The starting design is an antibody Fv set against an unannotated protein from Actinomycetota. None of the binders here has been made or assayed; their structures and binding effects are all predictions.

Target: MDDNGYLAITDRIKDMFIVGGFNAYPAEIENALLTHPSVAQVAVVGQPDDRLGEVGHAFVVLRTEQTVSEQELIEWSRQCMANYKVPRHVTFVDLLPLNASGKVLKYELRARTLG

Starting design: VH: EVQLVESGGGLVQPGGSLRLSCAASGFTFSNYYMNWVRQAPGKGLEWVGEIETKSDGSTTHYAESVKGRFTISRDDSKNSLYLQMNSLKTEDTAVYYCARTDGDAETDDGFPTGLDPWGQGTTVTVSS VL: DIVMTQTPLSLSVTPGQPASISCKSSQSLVSFSGLDYLNWVLQKPGQSPQRLIYEASNRSSGVPDRFSGSGSGTDFTLKISRVEAEDVGVYYCMQNEGAATFGQGTKLEIK

In silico complex, binder last:
């Protein structure tokens, strides 16, 4: 993503959630998490939060034979993004849900955060 | 008010062509996947195809019965959905509805949670 | 393609009595999130279709609470607790994971 605001304006402007009044853009957070050596795939959605309105929830597929805990990945994220962008939840999954075009089905991810 | 209005139906001979339009209003058309569904006289509903949003590549999907003959397109600047029908057959005779996939593709990724709303329909008759 | 099978294909109901329509899919409709992507659609006489129920059990806006959907996996049911004259029409179950498919329809009439 070149400019997070530019991409959101031109192609996918409403893929965002609001953390304590700040706009958080999943693509920016995902790109940062993909720089972690253990992360193969990631998708980030907003999840309801009593204090902040929403917080980030990252669904992560790890690279083969890699391990990292939720806490370790969250702490790593604090080193490379502003605090409101740091996911407050991480769920490790074997596969992300995809449509026929290979797009991640974030509706499925958001529904899982409620269950 | 969310509305979908189809037009362009009519009488056409087998082998002919016809182009249907669907005008959308009351919602952000560019954020939604759109569908064509048809209903032959006295029969049930049959999905014809869908087109995804521009941000998802405007990818189209078709029922096998129309693949290669029908083309779905959209013009987000005009809030319009189109169905180009070529090589028409008598079995293509139907009322054609446009319908919106419920779920804003920018937040819900266009995952189909049903079709809502539906247009009023436009009638296509393919007859010698 | 996923085949959707409705029973019965026709109902004749005295006003105020309940009605029940069954829908079976040839494959499970359960998604990654555990939701069932089964929808119910009503086409009233002379009208276009309108959605009644999505995700197996959620009523669309404006749909009276006498309509309820239930079921999971491959077996789904639409119930009308007390049928009213305005409920006449053809009821379809449908799924739209990829290529959408509809049941054959169930015609509801008033005795």

Binder residues are marked HC (heavy chain) or LC (light chain) and numbered sequentially along each chain; unmarked residues are the target's. CDR-L1 sits against a target helix, with LC S31, LC S33 and LC Y37 hydrogen-bonding to E108 and LC F32 lying against V93, P97 and L109. CDR-H3 stretches from R12 and K14 to Y107 and R110, while CDR-H2 meets R12, S101 and K103.

## Candidate 1

Problem: What does LC A99L do in CDR-L3?

Solution: Predicted affinity increases greatly. Alanine has no lasting contact with the target, whereas leucine reaches loop residue A100, probably burying some nonpolar surface. Hydrogen bonds also appear from HC H61 to S101 and from the HC A105 backbone to K14. This becomes the running best.

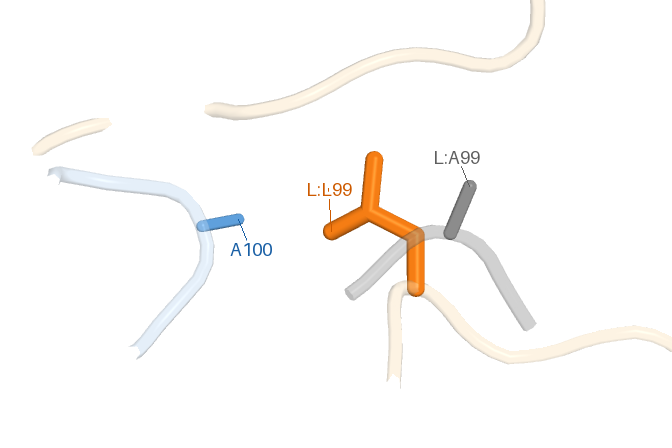
LC A99L beside A100, with the old binder overlaid on the new pose, the old side chain gray, the new orange and the target blue. Each close-up shows one of several predicted models, with close polar atoms joined by dashes; the discussion ignores those that don't recur across predictions.

## Candidate 2

Problem: How does HC D108E + LC S31T + LC F32T fare?

Solution: By the model, it is far less likely to bind. In the running best, HC D108 touches R110, LC S31 hydrogen-bonds to E108, and LC F32 covers a hydrophobic patch including F59, V93, P97 and L109. The candidate cannot be placed reliably. Losing the ring is a plausible cause, but the changes are not separated.

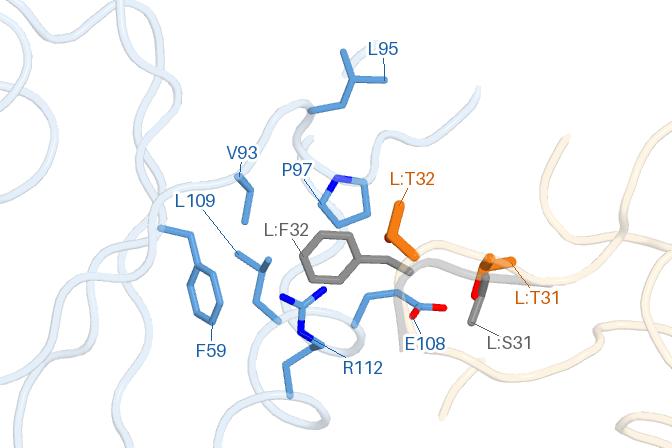
LC F32T + LC S31T overlaid on the earlier pose, near F59, V93, P97, E108 and L109.

## Candidate 3

Problem: HC G110Y adds a ring to CDR-H3. What follows?

Solution: The modelled interaction gets weaker. Tyrosine rests against Y107, which glycine only grazes, but HC E52 loses its hydrogen bond to S101. The added contact may not repay that loss, or the loss of glycine's flexibility, in this setting.

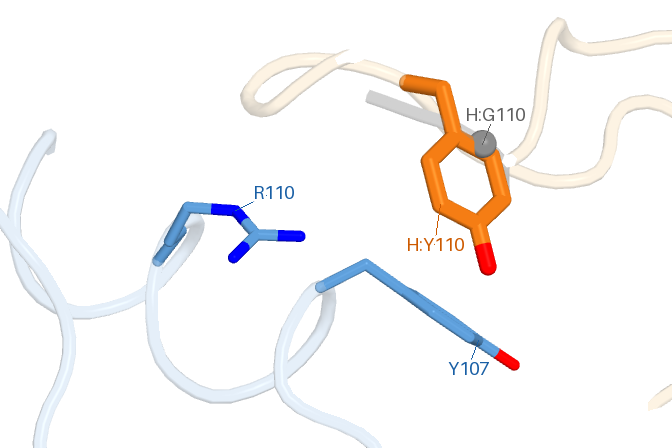
HC G110Y with Y107 and R110.

## Candidate 4

Problem: What is the effect of HC P112Q in the same loop?

Solution: Predicted affinity decreases. Proline lies against Y107, while glutamine finds no stable partner, and HC F111 loses touch with A111. Proline's rigid ring probably both contacts the helix and positions its neighbor.

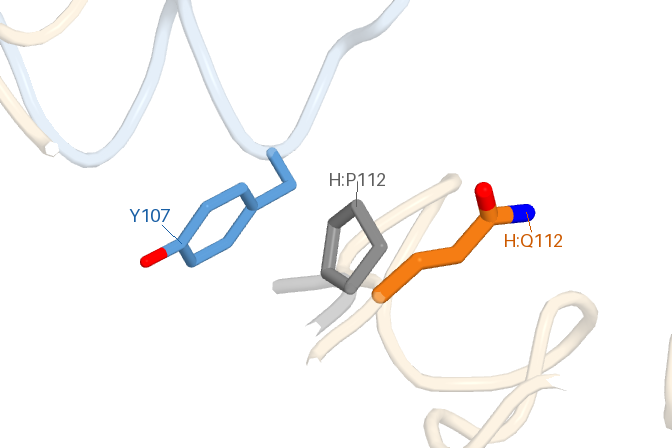
HC P112Q with Y107.

## Candidate 5

Problem: HC D56Y trades a CDR-H2 charge for a ring. How does it compare?

Solution: The model makes binding less likely. Aspartate forms a salt bridge with K14 and touches K103; tyrosine leans on R12 and K103 without the bridge. These basic surroundings seem to prefer an acid.

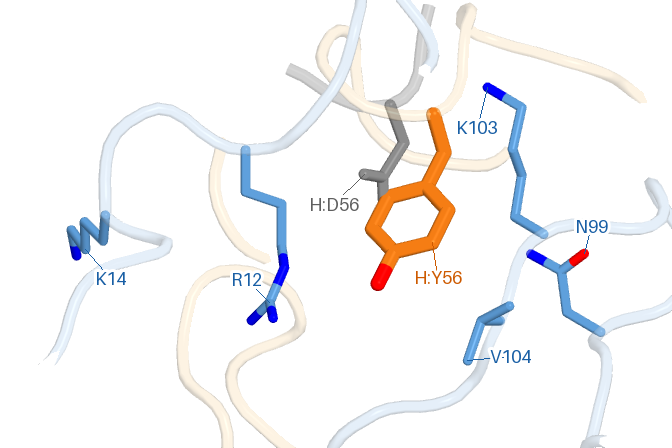
HC D56Y among R12, K14 and K103.

## Candidate 6

Problem: What happens with LC L99F?

Solution: The modelled interaction weakens. Both side chains touch A100, but with phenylalanine the HC A105 backbone loses its hydrogen bond to K14. The bulkier ring may nudge the interface without gaining a new partner.

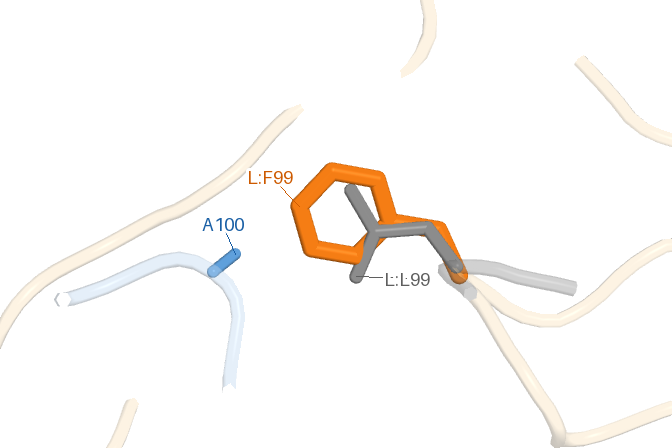
LC L99F beside A100.

## Candidate 7

Problem: How does HC S55T + HC G110Y + LC Y37R compare with the running best?

Solution: Predicted affinity increases. Where HC S55 only brushes K14, threonine touches R12 and hydrogen-bonds to it through the backbone. HC Y110 again meets Y107. LC R37 replaces tyrosine's hydrogen bond and packing against E108 with a salt bridge. Elsewhere, HC D56 gains a salt bridge with R12, while the HC E52 bond to S101 is lost.

Since HC G110Y alone is unfavorable, its companions probably supply the gain or make the ring useful, though neither is tested separately. All three changes carry forward.

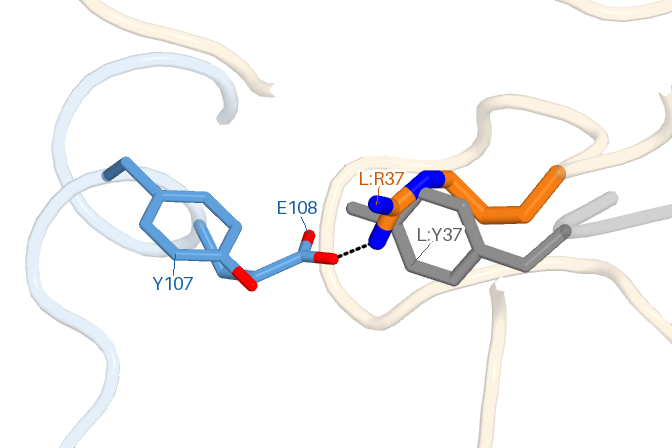
LC Y37R with Y107 and E108.

## Candidate 8

Problem: LC L35K puts a charge into CDR-L1. What results?

Solution: The modelled interaction gets stronger, and the change joins the running best. Leucine has no persistent contact, lysine only skims A111, and LC S33 regains its packing against E108. These contacts explain little, though a positive charge may suit the neighborhood of acidic E108.

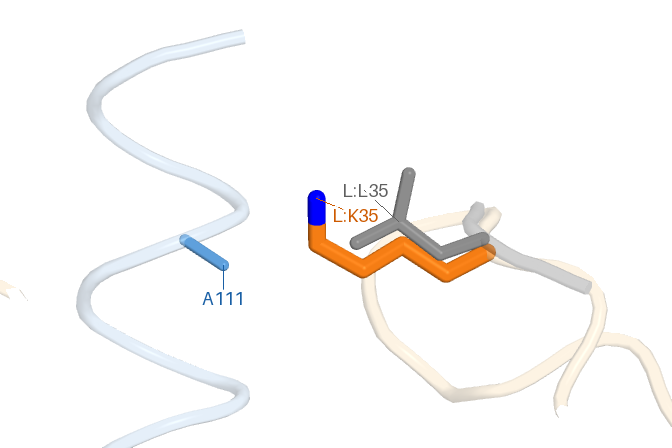
LC L35K near A111.

## Candidate 9

Problem: What comes of HC D56E + HC D108E + LC F32E?

Solution: Predicted affinity decreases sharply. Beforehand, HC D56 pairs with K14, HC D108 lightly touches R110, and LC F32 occupies the hydrophobic patch. Afterwards the model finds no dependable arrangement. Glutamate among nonpolar residues and beside E108 should be costly, but the HC changes may contribute too.

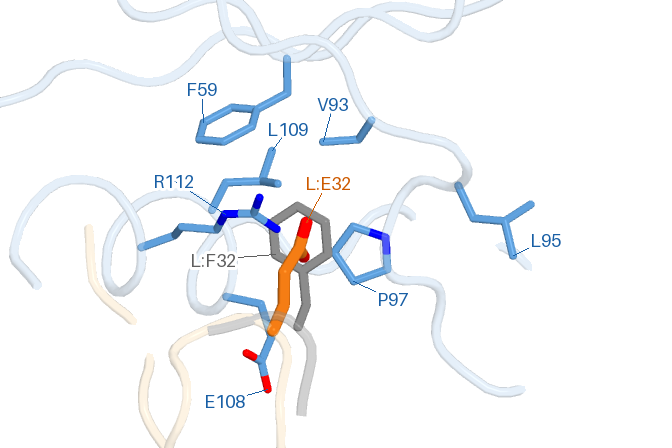
LC F32E overlaid on the earlier pose, near F59, V93, P97, E108 and L109.

## Candidate 10

Problem: What does HC Y110R do?

Solution: Binding becomes much less likely, by the model. Tyrosine lies against Y107, but arginine holds no steady contact. HC F111 also loses E108 and A111, and LC S33 its packing against E108, although HC D109 picks up L114. A flexible, charged side chain appears to unsettle the fit along the helix.

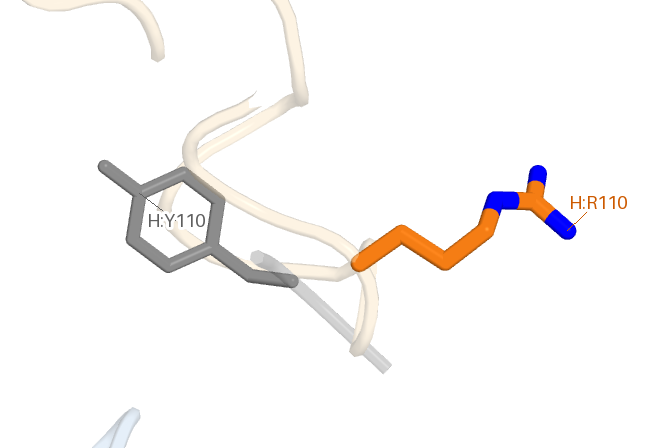
HC Y110R, with the old binder overlaid on the new pose and no target residue near enough to draw.

## Candidate 11

Problem: How does HC P112Q behave in the current running best?

Solution: The modelled interaction gets much weaker. Once more the contact with Y107 disappears and HC F111 leaves A111; LC S33 also parts from R112. New contacts at K103 and S101, and relief of the like-charge pairing between LC E97 and E108, evidently do not compensate. Proline is preferred in both backgrounds.

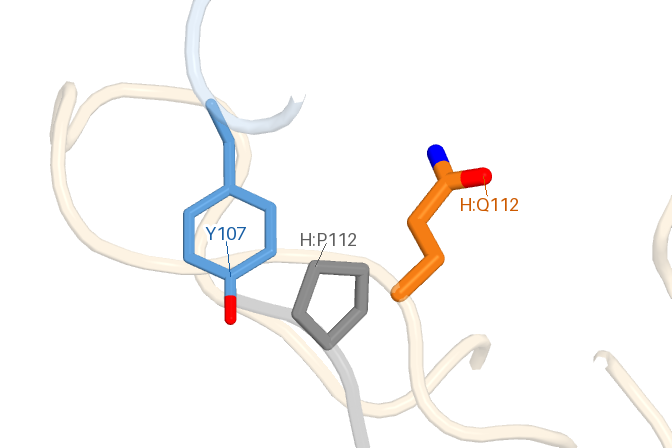
HC P112Q beside Y107.

## Candidate 12

Problem: What follows from HC F111V in CDR-H3?

Solution: There is a large decrease in predicted affinity. Phenylalanine spans Y107, E108 and A111, whereas valine scarcely reaches Y107, and LC S33 loses contact with R112. Being hydrophobic seems insufficient here without the ring's reach and breadth.

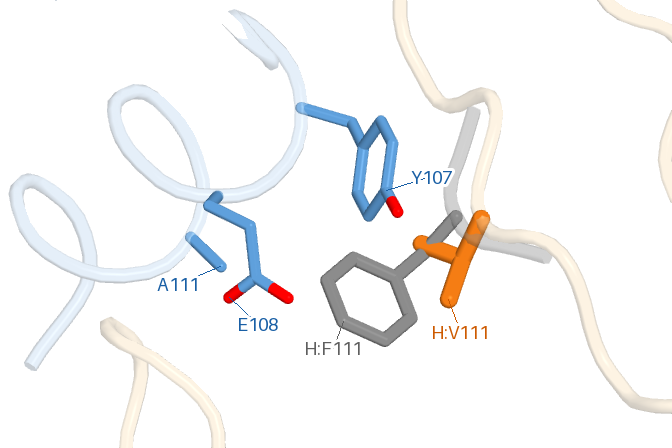
HC F111V with Y107, E108 and A111.

## Candidate 13

Problem: Where does HC E52D + HC D56Y + HC E106W lead?

Solution: The model rates it less likely to bind. HC E52 hydrogen-bonds to N99 and forms a salt bridge with K103, but the shorter aspartate only grazes N99. HC Y56 gives up the K14 bridge for contacts with K103, L105 and Y107 and a hydrogen bond to the K106 backbone. HC E106, marginally touching D11 and K14, becomes a tryptophan against L114.

The binder shifts: HC D109 gains a salt bridge with R110, but HC Y110 leaves Y107 and LC L99 leaves A100. The new contacts apparently count for less than the old, with no single change clearly responsible.

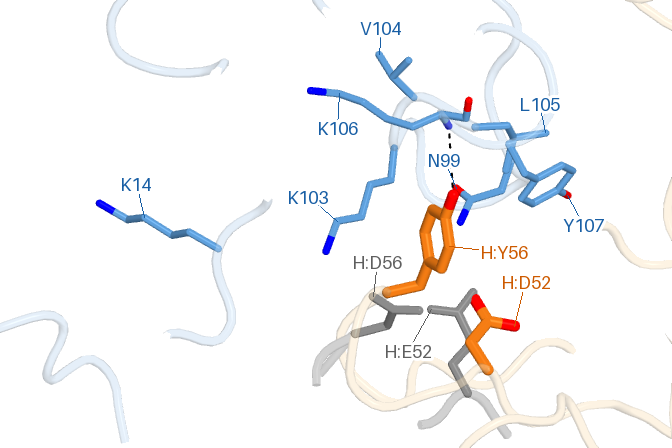
HC D56Y + HC E52D among K14, N99, K103, L105 and Y107.

## Candidate 14

Problem: How does HC T55P + HC Y110F + LC S33R fare?

Solution: The modelled interaction is far weaker. In the running best, HC T55 hydrogen-bonds to T10, HC Y110 touches Y107, and LC S33 hydrogen-bonds to E108. No trustworthy pose emerges for the candidate, and this comparison alone cannot divide the effect among its changes.

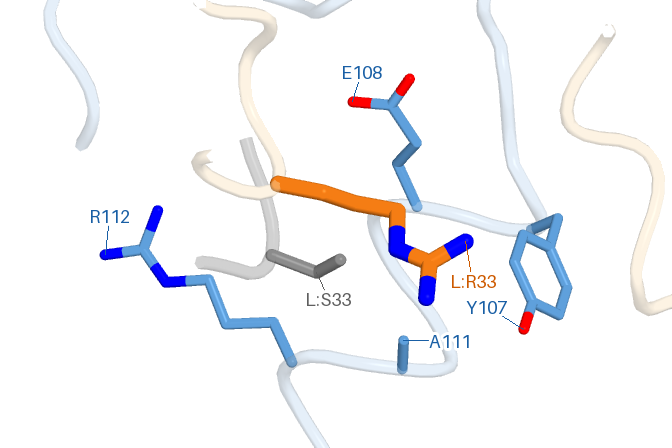
LC S33R with Y107, E108, A111 and R112.

## Candidate 15

Problem: What does LC S33R do by itself?

Solution: Predicted affinity decreases steeply. Serine nestles against E108, A111 and R112, bonding to E108 through both backbone and side chain. With arginine, the binder's placement becomes uncertain, perhaps because the side chain is too long and is repelled by R112. This change could account for the previous result without help from the HC changes.

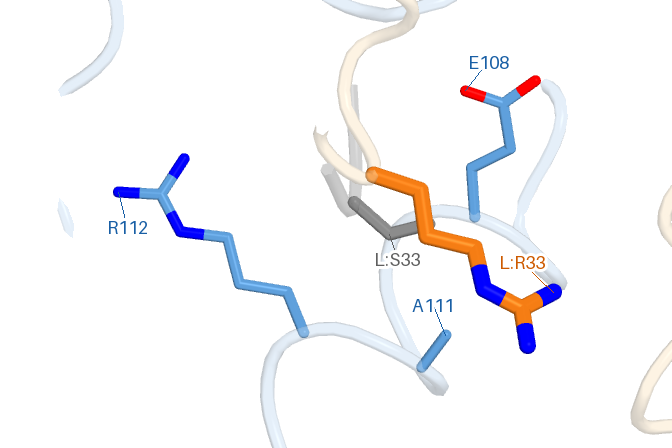
LC S33R beside E108, A111 and R112.

## What the target wants

The best design overall is candidate 8, carrying HC S55T + HC G110Y + LC L35K + LC Y37R + LC A99L. By the model, it is far more likely to bind than the start, and its interface is predicted with confidence.

Final design: VH: EVQLVESGGGLVQPGGSLRLSCAASGFTFSNYYMNWVRQAPGKGLEWVGEIETKTDGSTTHYAESVKGRFTISRDDSKNSLYLQMNSLKTEDTAVYYCARTDGDAETDDYFPTGLDPWGQGTTVTVSS VL: DIVMTQTPLSLSVTPGQPASISCKSSQSLVSFSGKDRLNWVLQKPGQSPQRLIYEASNRSSGVPDRFSGSGSGTDFTLKISRVEAEDVGVYYCMQNEGLATFGQGTKLEIK

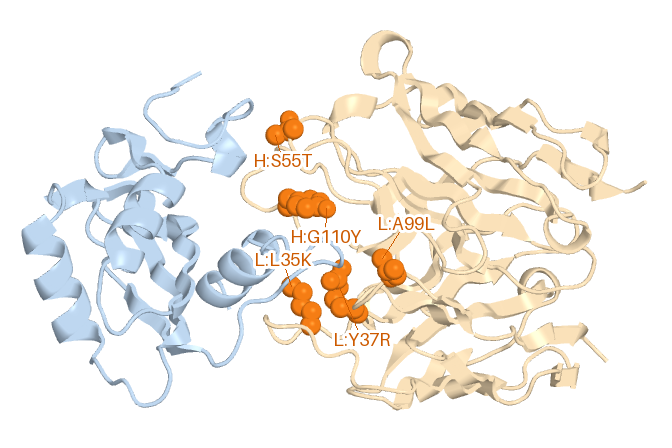
The whole final complex, with the target pale blue, the binder pale orange and side chains that differ from the start as orange spheres.

The predictions favor a close fit along the helix from Y107 to R112. In CDR-H3, that means a broad ring at HC 111, proline at HC 112 and, in the final background, tyrosine at HC 110. In CDR-L1, it means a small hydrogen-bonding serine at LC 33 and lysine at LC 35. Phenylalanine at LC 32 on the hydrophobic patch and arginine at LC 37 opposite E108 also look well suited, though the evidence comes from combined changes.

Away from the helix, the predictions favor a medium-sized hydrophobic residue at LC 99 against A100, aspartate at HC 56 facing K14, and possibly glutamate at HC 52 reaching K103. They argue against arginine at LC 33 or HC 110, shrinking HC F111, glutamine at HC 112, and aromatic bulk at HC 56 or LC 99.